# Substitutions in a minibinder against a putative (iso)eugenol O-methyltransferase

The starting design is a helical minibinder of 65 residues, modelled against a helical surface of a putative (iso)eugenol O-methyltransferase from Pentapetalae. All structures and changes in binding described here are computed predictions, not measurements.

Target sequence: MADAKHAAVELLQAQAHIWNHMFNFINSMSLKSAIQLGIPDAIHSHGRPISLSQLIAALPVHPAKARCIPRLMRILVHSGFFANAKIKGNDEEEGFVLTSASKLLLKDSPLSVTPFLLAMLDPLKLL

Starting binder: MSAKADVIEFLFLLVGDEPYFDDYLTMFLLLMGATDDEAIEFDEIFDTGDKQRQKEFMIRFVEAQ

Predicted complex (target, then binder):
Amino acid sequence: MADAKHAAVELLQAQAHIWNHMFNFINSMSLKSAIQLGIPDAIHSHGRPISLSQLIAALPVHPAKARCIPRLMRILVHSGFFANAKIKGNDEEEGFVLTSASKLLLKDSPLSVTPFLLAMLDPLKLL
Amino acid sequence: MSAKADVIEFLFLLVGDEPYFDDYLTMFLLLMGATDDEAIEFDEIFDTGDKQRQKEFMIRFVEAQ
């Protein structure tokens, strides 16, 4: 009884470990996509919390895939690259702001790590 | 049943109800080169929250690759 329960717990932990590695890869590729789309610079240029619709309008993304931007942003907020903040004059709507991490991704910043990050991820084309 | 279909069944069984699962799956589909028509279809399916429809779409998608 105890041995069967221990084995089941170990199997679940091993499976979770595998899936965590997959999600980490998707996190990295999501960050690469955000940088390539110019999201950090679009938020910075807006100068205040940017709404989802304003962000989408500023990005070079095809209308058919624009609906995926909210999902991309949820992942990147969850991983700490962007944050939500209230839009002035609209208590029910939140916009996106940079964090300390995404400020390092601004292309014109002297502290930008964007060229290094893109070089590290460039050979990781899937299929 | 293909090995790709087995992997998708396993994925949905283990982590299909985890927070942000739909968001991660969406990014995976885009990374794998989903067409505009495929993007429209999976966005509609994901908005329903119907895990069986999501899984069936994923199986069709990976088998077509």

The binder's first helix rests L11 and V15 on target W19, and L14 on target Q15. Its second helix forms the middle of the interface, where Y24 and M27 share a hydrophobic patch around target I26 and I75, and D23 makes salt bridges with target R71 and R74. Its third helix presents acidic side chains to target R67 and R71.

## Step 1: D23N

Predicted binding is reduced by D23N. Binder D23 lies against target R71, R74 and I75, pairing its charge with both arginines. Asparagine has nearly the same shape but is neutral, so the missing charge is the likely cause, although the variant cannot be placed reliably enough to read its contacts. The starting design remains the running best.

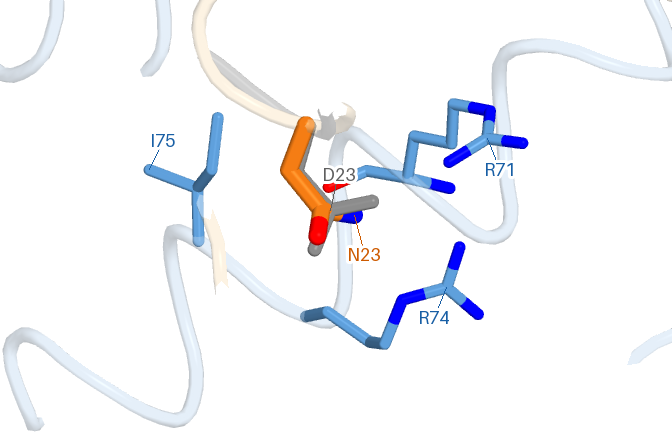
D23N is laid onto the earlier design's pose, with the old side chain in gray, the new one in orange and target R71, R74 and I75 in blue. In every panel, a dashed line is a polar contact in that particular model; the text counts only contacts that most of the models share.

## Step 2: D23A and D36A

With D23A and D36A together, predicted affinity decreases. Alanine cannot form the salt bridges of binder D23, and it also removes the charge of binder D36 beside target A64. No dependable model of this complex emerges. The result fits a need for acidic groups near this basic region, but the loss cannot be divided between the substitutions.

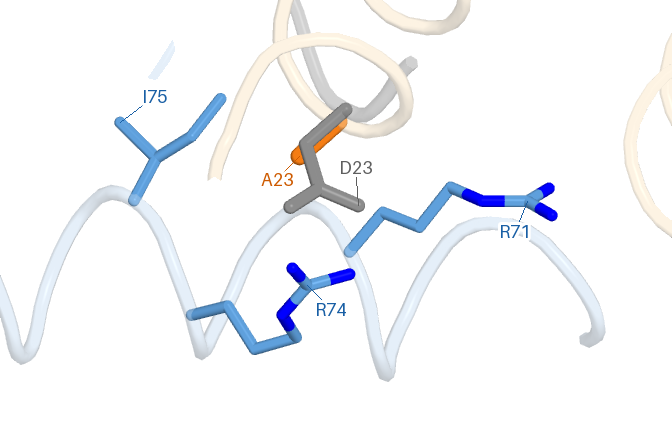
D23A is shown with target R71, R74 and I75.

## Step 3: Y20F

Y20F leaves predicted binding essentially unchanged. The binder's tyrosine rests on target H78; phenylalanine keeps that contact and also meets target R74, while binder T26 gains a hydrogen bond to target R71. The hydroxyl appears dispensable, but removing it brings no clear benefit, and the tyrosine stays.

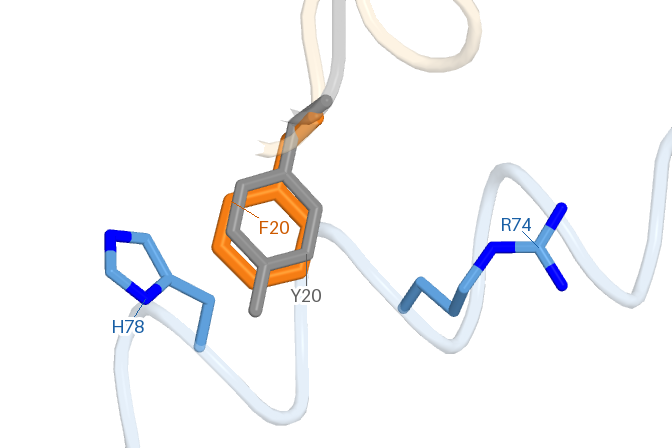
Y20F is shown beside target R74 and H78.

## Step 4: V15Y

Predicted affinity increases greatly with V15Y. From the first helix, valine reaches only target W19. Tyrosine spans target W19 and F23, and forms hydrogen bonds to target N20 and the backbone of A16. Binder L11 also gains contact with target F23, and binder L31 with target I26.

A large ring with a polar tip plausibly suits this site, where aromatic side chains lie next to hydrogen-bonding groups. The variant becomes the running best.

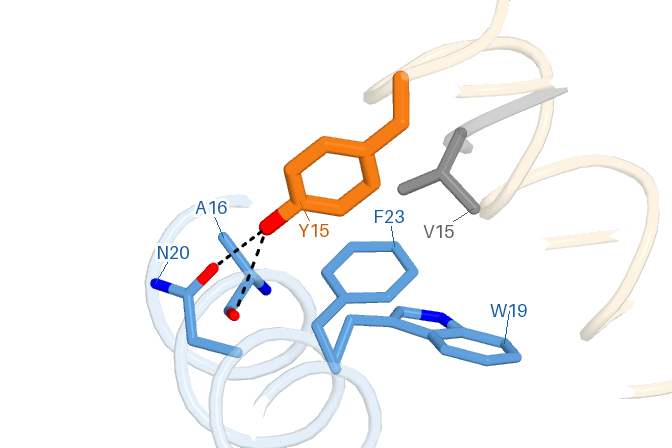
V15Y is shown among target A16, W19, N20 and F23.

## Step 5: L30E

L30E reduces predicted binding. Leucine in the second helix lies against target K65 and C68. Glutamate keeps the cysteine contact and forms a salt bridge with the lysine. Some contacts appear elsewhere, but binder M27 leaves target R71, and binder A34 loses its backbone hydrogen bond to target K65.

The new ion pair may not repay the cost of drawing a carboxylate out of water and giving up leucine's nonpolar surface.

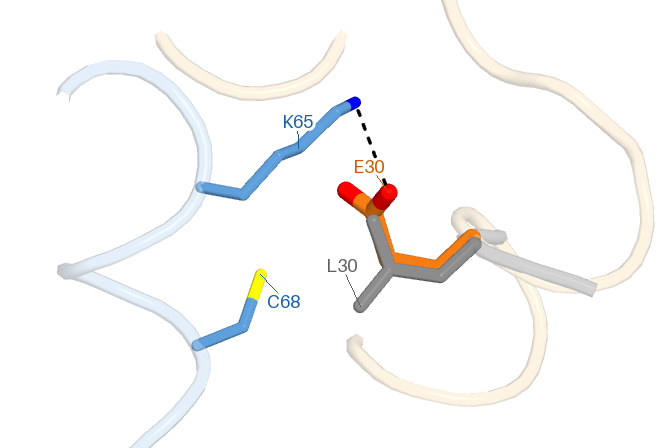
L30E is shown with target K65 and C68.

## Step 6: D36Q

Predicted affinity decreases when D36Q is made in the third helix. In the running best, binder D36 touches target A64 and has a salt bridge with target K65. Glutamine touches target H62 and A64 but cannot form that bridge, and binder L11 loses contact with target F23. Added reach seems a poor exchange for negative charge here.

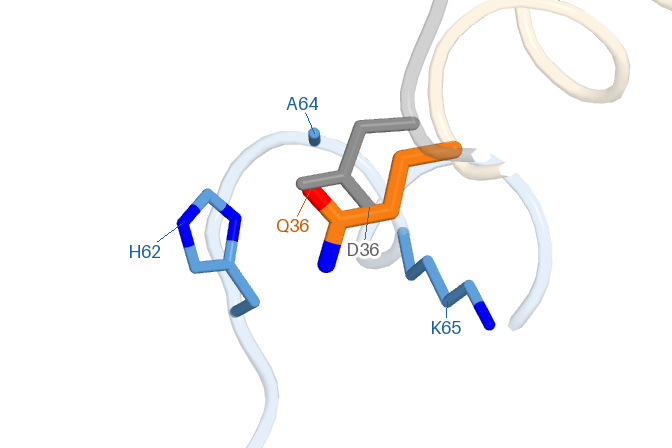
D36Q is shown near target H62, A64 and K65.

## Step 7: Y15T

With Y15T, predicted binding is reduced. Threonine retains contact with target F23, but gives up the tyrosine's packing against target W19 and its hydrogen bonds to A16 and N20. Binder F10 and L31 also lose contacts. A hydroxyl alone appears insufficient, probably because the ring both covers the aromatic surface and carries the hydroxyl out to its partners.

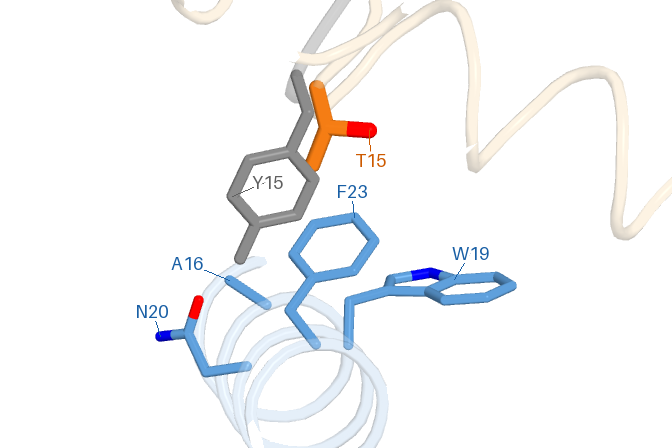
Y15T is shown with target A16, W19, N20 and F23.

## Step 8: F28I and A39Q

The pair F28I and A39Q leaves predicted binding about the same. At binder position 28, isoleucine meets target I26 just as phenylalanine does. At position 39, alanine's contact with target K65 gives way to a glancing one between glutamine and target C68. Nearby gains and losses are mixed. Both substitutions may be neutral, or their effects may cancel; neither is carried forward.

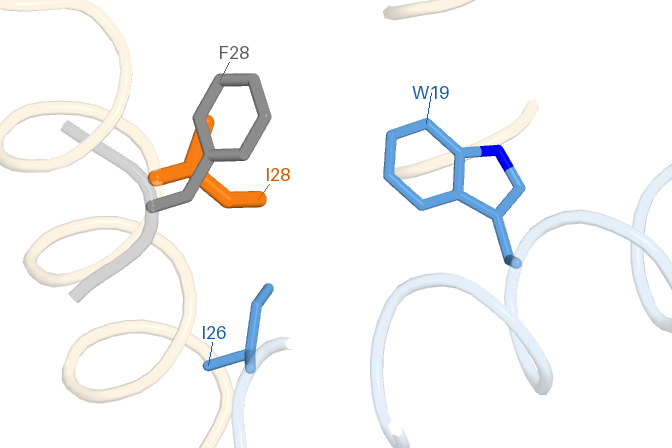
F28I is shown with target W19 and I26.

## Step 9: L14I and Y24I

Predicted affinity decreases sharply with L14I and Y24I. Binder L14 lies across target L12, Q15 and A16, whereas isoleucine only grazes L12. At binder position 24, isoleucine still meets target F23, I26 and I75 but lacks the hydrogen bond to N27. Binder M27 also loses target I26.

Isoleucine branches close to the backbone, which changes its reach and suits a helix less well than leucine does. Either substitution, or both, could account for the loss.

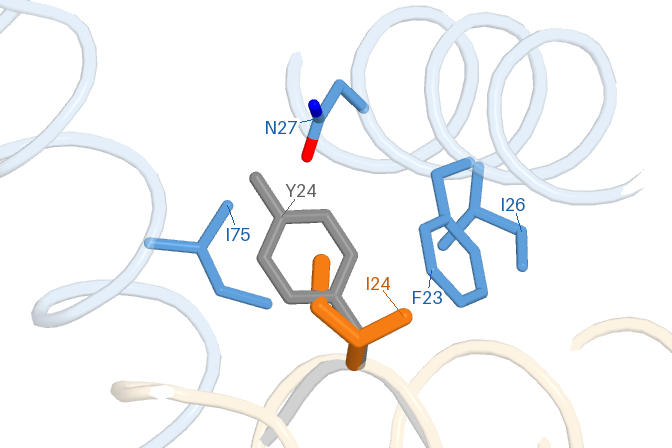
Y24I is shown among target F23, I26, N27 and I75.

## Step 10: L11G

L11G greatly improves predicted binding. Binder L11 lies against target W19 and F23, while glycine scarcely reaches W19. Around it, however, binder V7 gains a backbone hydrogen bond to target W19, binder F21 settles against the same tryptophan, and binder F10 meets the target's own L11. Binder Y15 loses its hydrogen bond to target A16, and binder F28 leaves target I26.

Glycine usually destabilizes a helix, but here removing a side chain may give the tryptophan room to fit among the neighbouring residues. The running best now carries V15Y and L11G.

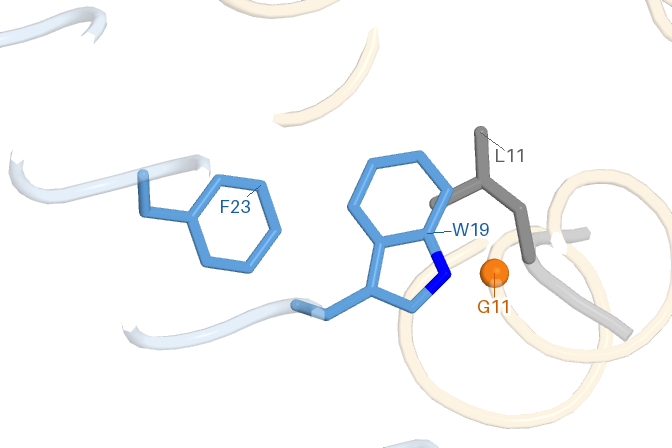
Binder L11G is shown beside target W19 and F23.

## Step 11: Y24W

Y24W lowers predicted affinity. Tryptophan preserves the tyrosine's contacts with target F23, I26 and I75, still hydrogen-bonds to N27, and adds H78. Farther away, binder D43 loses its salt bridge with target R67. The larger ring may shift how the binder sits, but the local contacts do not explain the result.

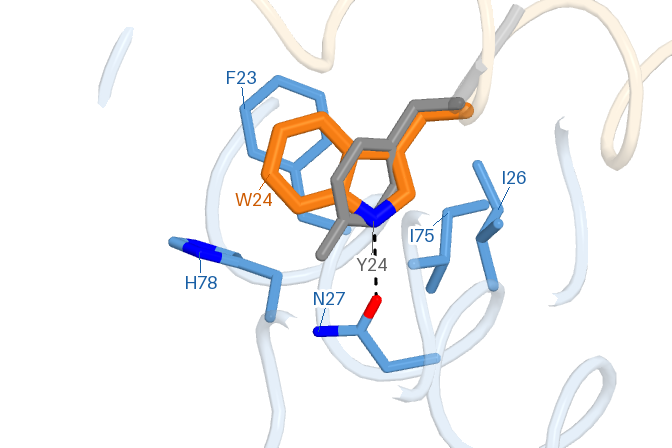
Y24W is shown with target F23, I26, N27, I75 and H78.

## Step 12: L31V

Predicted binding is practically unchanged by L31V. Leucine touches target I26 and M29, and valine touches target F25 and M29. This hydrophobic patch seems to accept either aliphatic side chain. The running best keeps leucine.

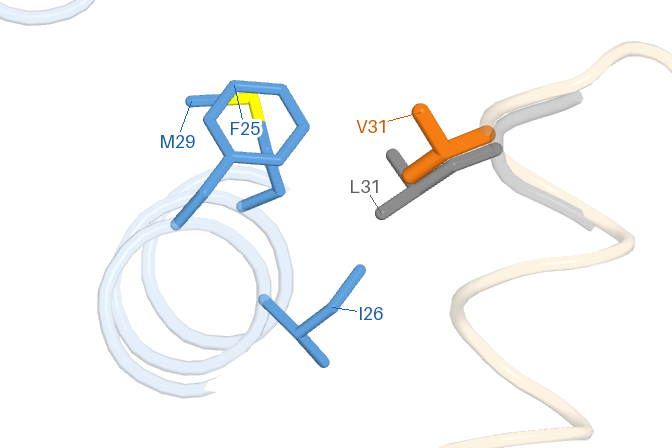
L31V is shown near target F25, I26 and M29.

## Step 13: V7L and A39L

Together, V7L and A39L improve predicted binding. Binder L7 keeps valine's packing and backbone hydrogen bond with target W19 and extends to target I18 and M22. Binder L39 rests against target K65 and C68, where alanine only brushes A64 and K65. Binder T26 gains a hydrogen bond to target R71, while binder L31 leaves target I26.

Both longer side chains appear to fill available space, though neither is tested alone. Both are carried into the running best.

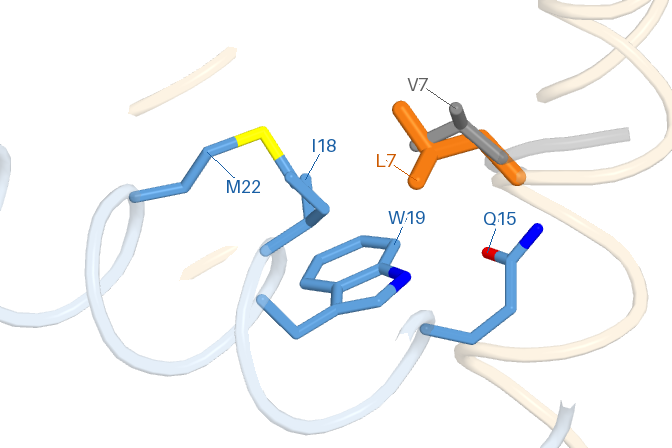
V7L is shown among target Q15, I18, W19 and M22.

## Step 14: Y20H

Y20H makes little difference to predicted binding. Binder Y20 now touches target R74 and H78, and histidine keeps only the latter contact. Taken with the phenylalanine variant, this suggests that the position accepts several kinds of ring. Tyrosine is retained.

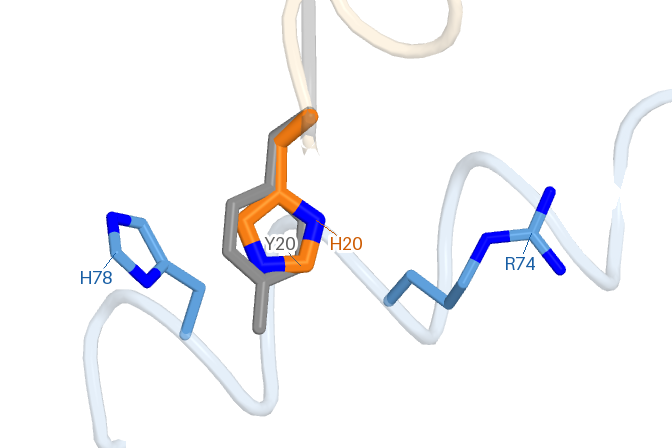
Y20H is shown beside target R74 and H78.

## Step 15: D36E

With D36E, predicted affinity holds roughly level, and aspartate is kept. Glutamate stays against target A64 but loses the salt bridge to target K65, which binder L39 also stops touching. Glutamine likewise lacks that bridge, yet reduces predicted binding. Although the two are tested in different backgrounds, the contrast suggests that negative charge near this basic surface matters more than one particular ion pair.

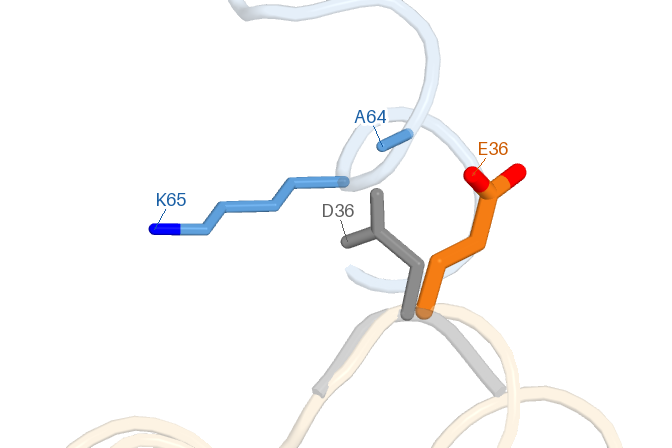
D36E is shown with target A64 and K65.

## Step 16: T26S

Predicted binding remains about the same after T26S. Binder T26 lies against target R71 and hydrogen-bonds to it, whereas serine makes only faint contact. Binder M27 also leaves that arginine, while binder I40 gains contact with target R67. The threonine's interactions seem either minor or readily compensated, and the substitution is not adopted.

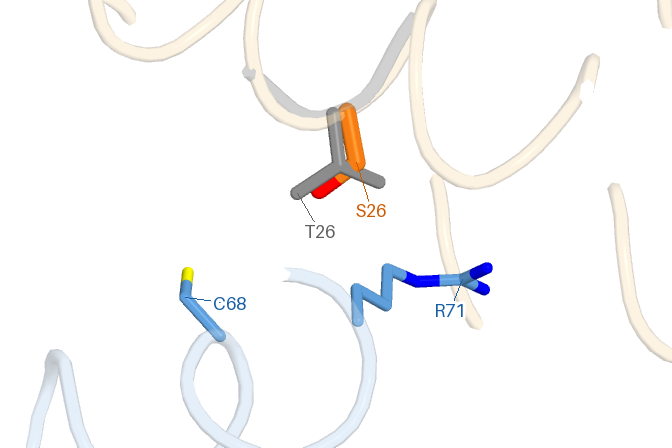
T26S is shown near target C68 and R71.

## The final design and what the target favors

The best design of the series carries V7L, L11G, V15Y and A39L, and its predicted binding is greatly improved over the start. Its interface is modelled with confidence.

Final binder: MSAKADLIEFGFLLYGDEPYFDDYLTMFLLLMGATDDELIEFDEIFDTGDKQRQKEFMIRFVEAQ

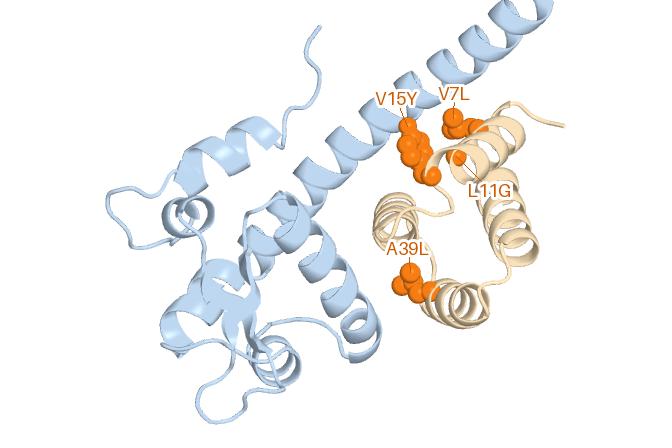
The whole final complex is shown with the target in pale blue, the binder in pale orange and the side chains that differ from the start as orange spheres.

Around target W19 and F23, the predictions favor a balance of bulk and clearance in the binder's first helix. Tyrosine at position 15 covers both rings and hydrogen-bonds to target N20, while glycine at position 11 appears to leave useful room. Leucines at binder positions 7 and 39, favored as a pair, extend the packing toward target M22 and C68.

Binder L14, Y24, M27 and L30 supply further nonpolar contact, with Y24 also hydrogen-bonding to target N27. Facing the target's basic K65, R67, R71 and R74, the predictions favor acidic binder residues: aspartate at 23 and either aspartate or glutamate at 36, with D22 and D43 adding modelled salt bridges. Binder positions 20, 26 and 31 tolerate the similar side chains tried.

The predictions disfavor neutralizing binder position 23 or 36, shortening Y15, enlarging Y24 to tryptophan, or placing isoleucine at both 14 and 24. They also favor leucine over glutamate at binder position 30, even with a target lysine within reach.